# Sequence changes in a nanobody modelled against a YdhG-like protein

The target is a YdhG-like domain-containing protein from Actinomycetota.

Target sequence: MESVDEYLAAQPDANRKALDRIRKIVKKTLPGSEDAYSYAIIGFRYNKKFVIYISGWQDHLSFHGFSVPLGNELVAKYPAFLKLKGRTLHFQPKPDIPEQMVRELVLARVAELGL

Starting nanobody, numbered sequentially along the chain: QVQLVESGGGLVQPGGSLRLSCAASGSIDGVLFMGWYRQAPGKQRELVAHISLFGATKYADSVKGRFTISRDNAKNTVYLQMNSLKPEDTAVYYCNEDKLVETDDDDNPLKRYYSWGQGTQVTVSS

A model of the two together, with the target as the first chain:
Amino acid sequence: MESVDEYLAAQPDANRKALDRIRKIVKKTLPGSEDAYSYAIIGFRYNKKFVIYISGWQDHLSFHGFSVPLGNELVAKYPAFLKLKGRTLHFQPKPDIPEQMVRELVLARVAELGL
Amino acid sequence: QVQLVESGGGLVQPGGSLRLSCAASGSIDGVLFMGWYRQAPGKQRELVAHISLFGATKYADSVKGRFTISRDNAKNTVYLQMNSLKPEDTAVYYCNEDKLVETDDDDNPLKRYYSWGQGTQVTVSS
């Protein structure tokens, strides 16, 4: 795989739809950000730094690229959607993933990086 | 550590068929690709075919239409059906797995692993 579009096309239908929706929310939240296929998953660059990654797995989706305290804060706010596994937030590929949850994660990560 | 066990190689006449299998230990979670490379005497190892966890395939041009890769996720096993074999297909065939693993903590939440089998000989002799 060589691109984000190829990564998404290879995903199961539910994963692909959820990841594509999240990809659009991130780009809307951070105008000027760009998605890239990085380390075999989808990363988002903003101001020359990768701020978050998203990925699809057999039985979950993941957010990567945030601190443990930020991960704990988000799980506490969105316990119906998020589970923290180490430094990774696991969630299910549902159409009702809150757009606001994705925006909050992205903006909090931008603030973490001082961007 | 993933262990890969190949089987199904052997001696076959031109035009014949063989089916290779490769069983991987461990979880299928995070598998990017699994498949087959081959190395003939005096040549570099080359991709033959690979398949993603979710069914996307790629074939070398020299085997398209003759070889079919498939995957049984319940058994964590890939198969290479090789039809219309030619003397040029003679090589050691190596199973390969490219896998991404989520880690629990540290600065590297993801690690990528490449694993190789010991190889199985395929000989097409006229």

All structures are computed, and the effect of each replacement is inferred from the predicted interface rather than measured.

## L100H/T103S

The CDR3 mutant L100H/T103S is predicted to bind about as well as its parent, the starting nanobody. Histidine rests against target W57 as leucine does, and position 103 only grazes target T88 with either side chain. Nearby, the loop gains hydrogen bonds to target Y39 and R87, while binder I28 leaves target Q58 and binder L110 leaves target H64. These gains and losses may offset each other, and the parent is kept.

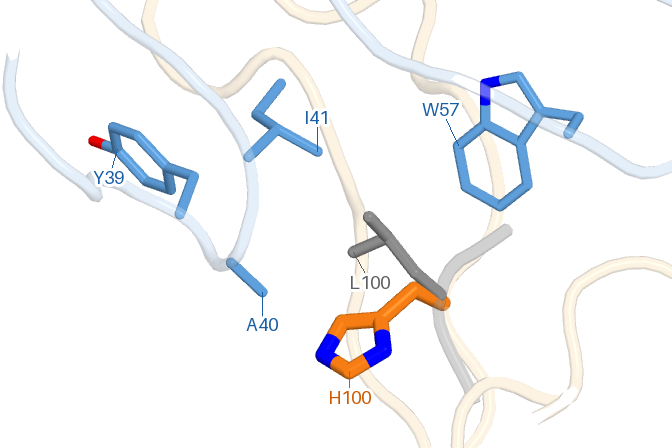
L100H beside target Y39, A40, I41 and W57, with the old side chain in gray, the new one in orange and target residues in blue. These views use one predicted model apiece and draw its polar contacts as dashes; only those that persist from model to model count as bonds in the text.

## I28S/E102D

With I28S in CDR1 and E102D in CDR3, the nanobody is predicted to bind far better. I28 lies against target Q58, whereas serine makes no lasting contact. E102 hydrogen-bonds to target W57, H60, S62 and H90; the shorter aspartate instead bonds to target T88 and the backbone of R87.

The whole pose shifts. Binder L32 and L53 settle against target W57, binder F54 reaches target G56, and binder D29 no longer sits near the like charge of target D59. Nonpolar cover for W57 and relief of that repulsion plausibly contribute, but neither replacement can be credited alone. This mutant becomes the parent.

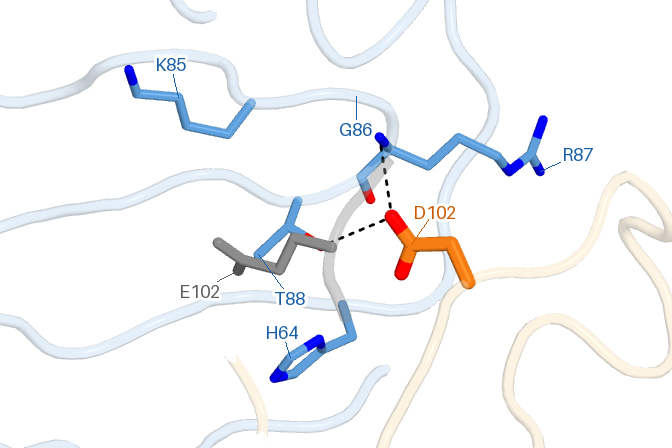
E102D near target H64, K85, G86, R87 and T88, with the old binder laid onto the new pose.

## L32R

L32R, in CDR1, is predicted to bind much worse than the parent. Arginine lies against target A40 and W57 just as leucine does, so the contacts alone do not explain the drop. A likely cost is the partial burial of a charge on a nonpolar patch with no salt bridge to compensate. Leucine stays.

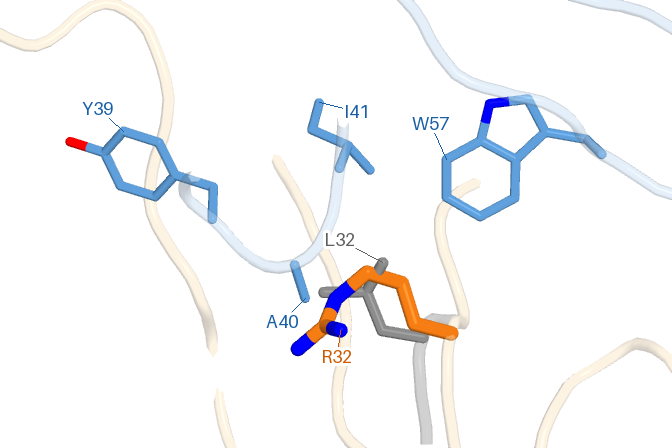
L32R beside target Y39, A40, I41 and W57.

## L53T/L100Q

Combining L53T in CDR2 with L100Q in CDR3 makes predicted binding far worse. In the parent, L53 touches target W57 and Q58, and L100 fits against target Y39, I41 and W57. The mutant cannot be placed reliably, so its contacts are unknown. Both replacements put polar groups where leucines cover W57, which may undermine that patch, although their effects cannot be separated. Neither is kept.

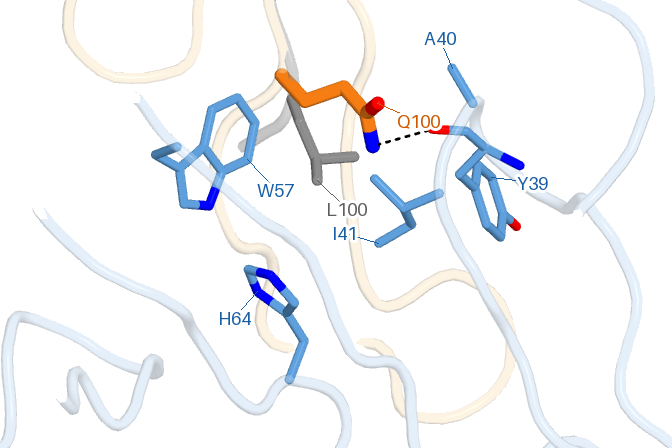
L100Q near target Y39, A40, I41, W57 and H64.

## D102Y

Predicted binding is essentially unchanged by D102Y. The tyrosine only brushes target R87 and T88, giving up the aspartate's hydrogen bonds, and a salt bridge between binder D107 and target K49 also disappears. These polar contacts therefore seem dispensable, which suggests that the earlier gain from I28S/E102D does not rest on the bonds D102 forms. The parent retains aspartate.

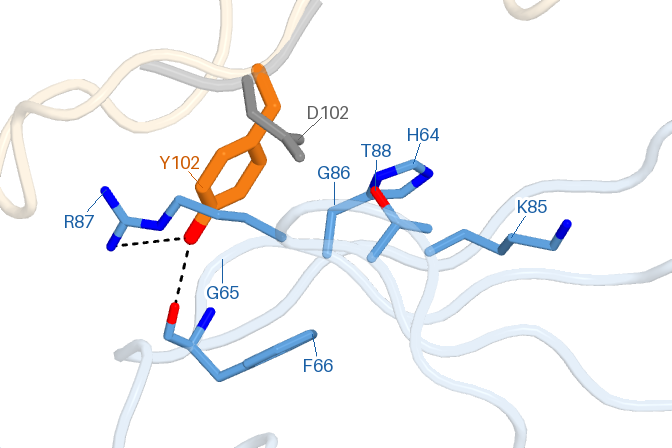
D102Y near target H64, G65, F66, K85, G86, R87 and T88.

## N108H

The CDR3 replacement N108H is predicted to bind better. Neither asparagine nor histidine holds a persistent contact with the target, and the only change elsewhere is loss of the salt bridge from binder D107 to target K49. The contacts do not account for the gain, though an effect on loop shape is possible. N108H is carried forward, making I28S/E102D/N108H the parent.

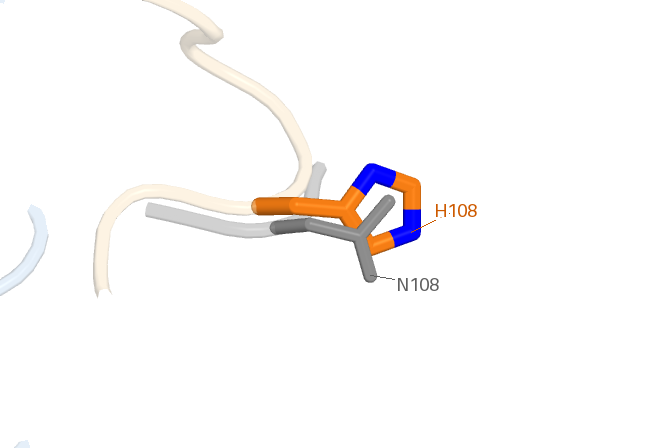
N108H, with no target residue close enough to be drawn.

## D29S/D107E

D29S/D107E is predicted to bind much like the parent. Position 29, in CDR1, stays clear of the target with either residue. In CDR3, D107 skims target L113, while the longer glutamate forms a salt bridge with target K49. The bridge brings no net benefit, perhaps because water competes for charges at the rim of an interface. The parent stands.

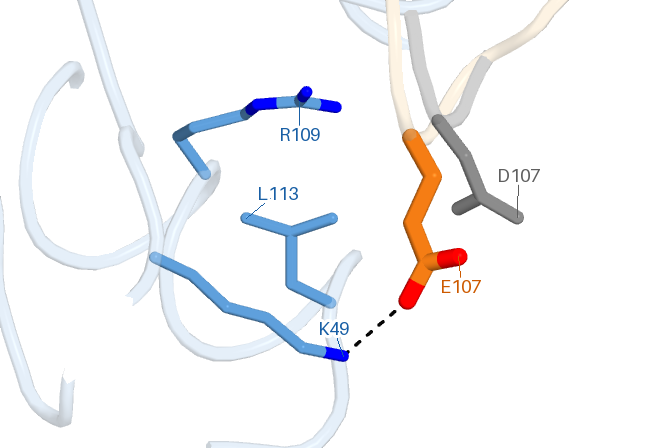
D107E near target K49, R109 and L113.

## L110M/K111L

The adjacent CDR3 replacements L110M/K111L yield a mutant predicted to bind worse. L110 nestles against target Y39, Y53 and H64, and its backbone hydrogen-bonds to Y39. Methionine keeps the side-chain contacts and adds target I41, but the hydrogen bond is lost. Position 111 hardly meets target Y39 in either form.

Elsewhere, binder F33 leaves target A40, binder L100 leaves target W57, and the backbone bond between binder D106 and target R109 breaks. One or both replacements may unseat the loop, and both are dropped.

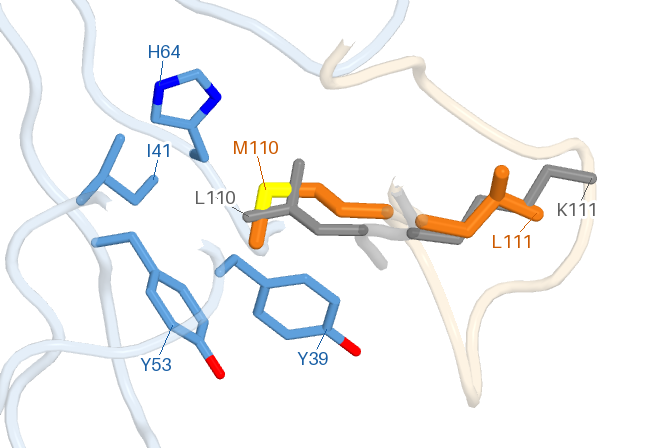
L110M/K111L beside target Y39, I41, Y53 and H64.

## P109W/L110S

For P109W/L110S, also in CDR3, predicted binding is much worse. The parent's P109 sits close against target G65, next to the aromatic site that holds binder L110. No dependable arrangement emerges for the mutant. Tryptophan adds bulk and removes proline's backbone constraint, while serine is probably too small and polar to fill the leucine's place. Either could be responsible, and the parent is retained.

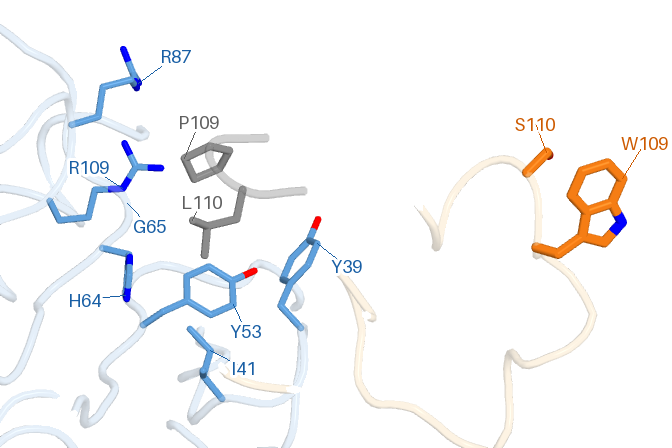
P109W/L110S laid onto the parent's pose, near target Y39, I41, Y53, H64, G65, R87 and R109.

## G30P/L32K

The CDR1 mutant G30P/L32K is predicted to bind far worse. Proline presses against target W57, which glycine scarcely reaches. Lysine keeps leucine's contacts with target A40 and W57 and adds a hydrogen bond to the A40 backbone, but binder L100 loses W57. The result agrees with L32R in suggesting that positive charge suits position 32 poorly, though proline may also distort the loop. The mutant is set aside despite its added contacts.

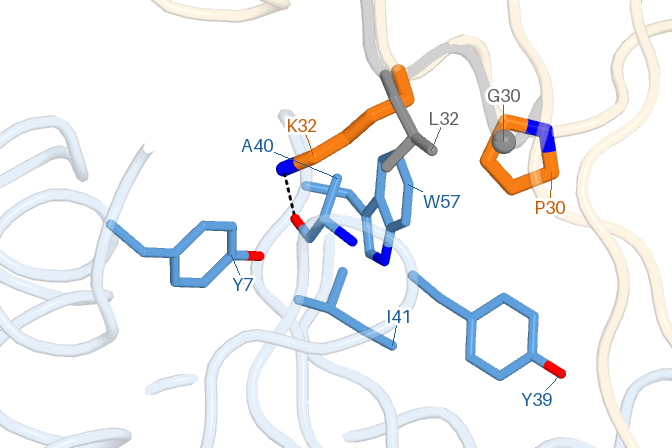
G30P/L32K near target Y7, Y39, A40, I41 and W57.

## F33L/L53H

F33L in CDR1, together with L53H in CDR2, is predicted to bind worse. The smaller leucine no longer reaches target A40, and histidine keeps target W57 but gives up Q58. Binder L100 also comes away from W57. Framework residue N73 gains a hydrogen bond to target Q58, which apparently does not make up for the thinner nonpolar contact. F33 and L53 are kept.

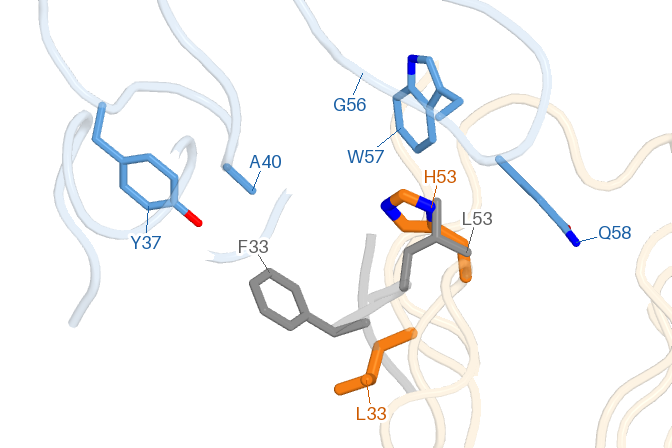
F33L/L53H near target Y37, A40, G56, W57 and Q58.

## Y113E

Y113E makes no appreciable difference to predicted binding. This CDR3 position has no sustained contact with the target as either tyrosine or glutamate, which probably explains its tolerance of so large a chemical change. The parent is unchanged.

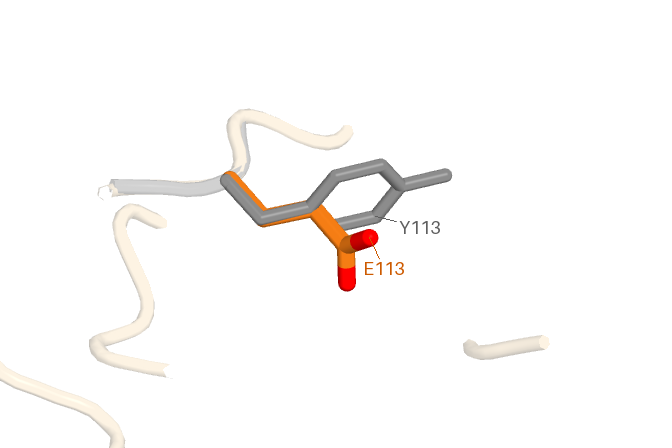
Y113E, with no target residue near enough to be shown.

## L32I/L110Q

A mutant carrying L32I in CDR1 and L110Q in CDR3 is predicted to bind far worse. Isoleucine, which branches closer to the backbone, keeps target A40 but misses W57. Glutamine hydrogen-bonds to target H64, yet loses leucine's contacts with target Y39 and Y53, including the backbone bond. Aromatic contact thus shrinks at both sites, and the share due to each replacement is unknown. Both leucines remain.

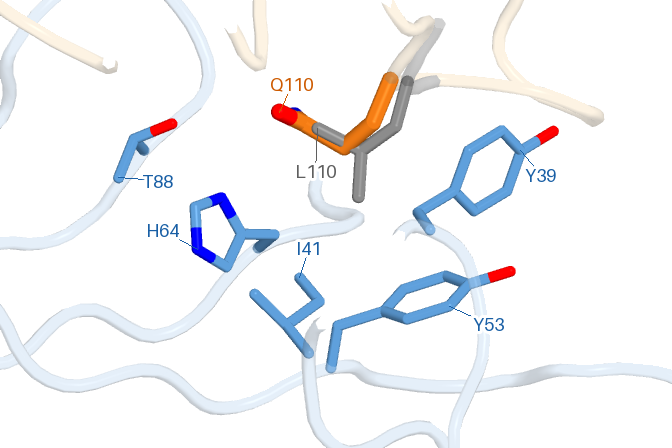
L110Q near target Y39, I41, Y53, H64 and T88.

## D107E

On its own, D107E leaves predicted binding about level with the parent. Like aspartate, glutamate lightly touches target L113. It also approaches target K49, but without the salt bridge seen in D29S/D107E. The similar outcomes suggest that this bridge matters little, and D107 is retained.

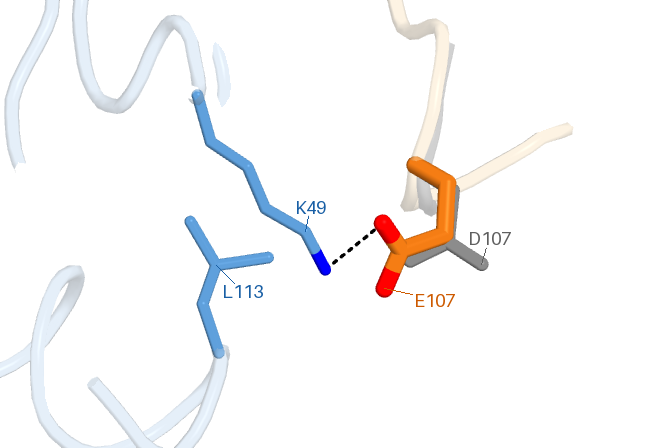
D107E near target K49 and L113.

## S52L

The CDR2 mutant S52L is predicted to bind worse. Serine has only glancing contact with target M1, whereas leucine rests against it. The added contact does not explain the decline; the larger side chain may disturb the loop that presents binder L53 and F54. Serine is kept.

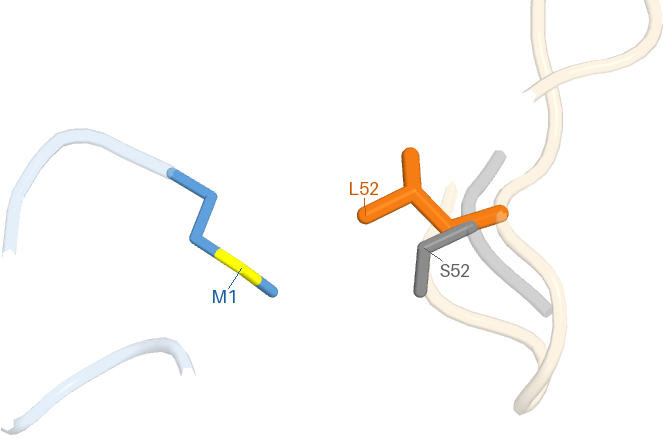
S52L beside target M1.

## Final design and preferences of the target

The best design overall is I28S/E102D/N108H. It is predicted to bind far better than the starting nanobody, and its interface is modelled with confidence.

Final sequence: QVQLVESGGGLVQPGGSLRLSCAASGSSDGVLFMGWYRQAPGKQRELVAHISLFGATKYADSVKGRFTISRDNAKNTVYLQMNSLKPEDTAVYYCNEDKLVDTDDDDHPLKRYYSWGQGTQVTVSS

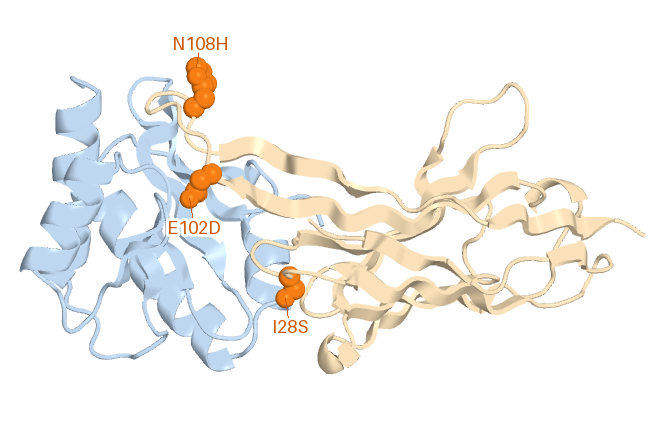
The final complex, with the target in pale blue, the binder in pale orange and side chains that differ from the start as orange spheres.

The predictions favor nonpolar cover around target W57, A40 and Y39, supplied by binder L32, F33, L53 and L100. Binder F54 extends this surface to target Q11, P12, G56 and Q58. A second anchor is binder L110, set against target Y39, Y53 and H64, with the compact binder P109 beside target G65. Leucine is favored at 32 and, less certainly, at 53, 100 and 110, which were changed only in double mutants.

The favored design also has S28, D102 and H108, though S28 and H108 make no lasting target contact. Polar links include binder K58 to target E2 and binder D106 to target R87, neither tested directly. Binder positions 29, 102, 107 and 113 tolerate the replacements tried in the final pose.

The predictions argue against positive charge at binder position 32, leucine at 52, and trading the nonpolar anchors for smaller or polar side chains. A new hydrogen bond does not appear to repay lost contact with the target's aromatic residues.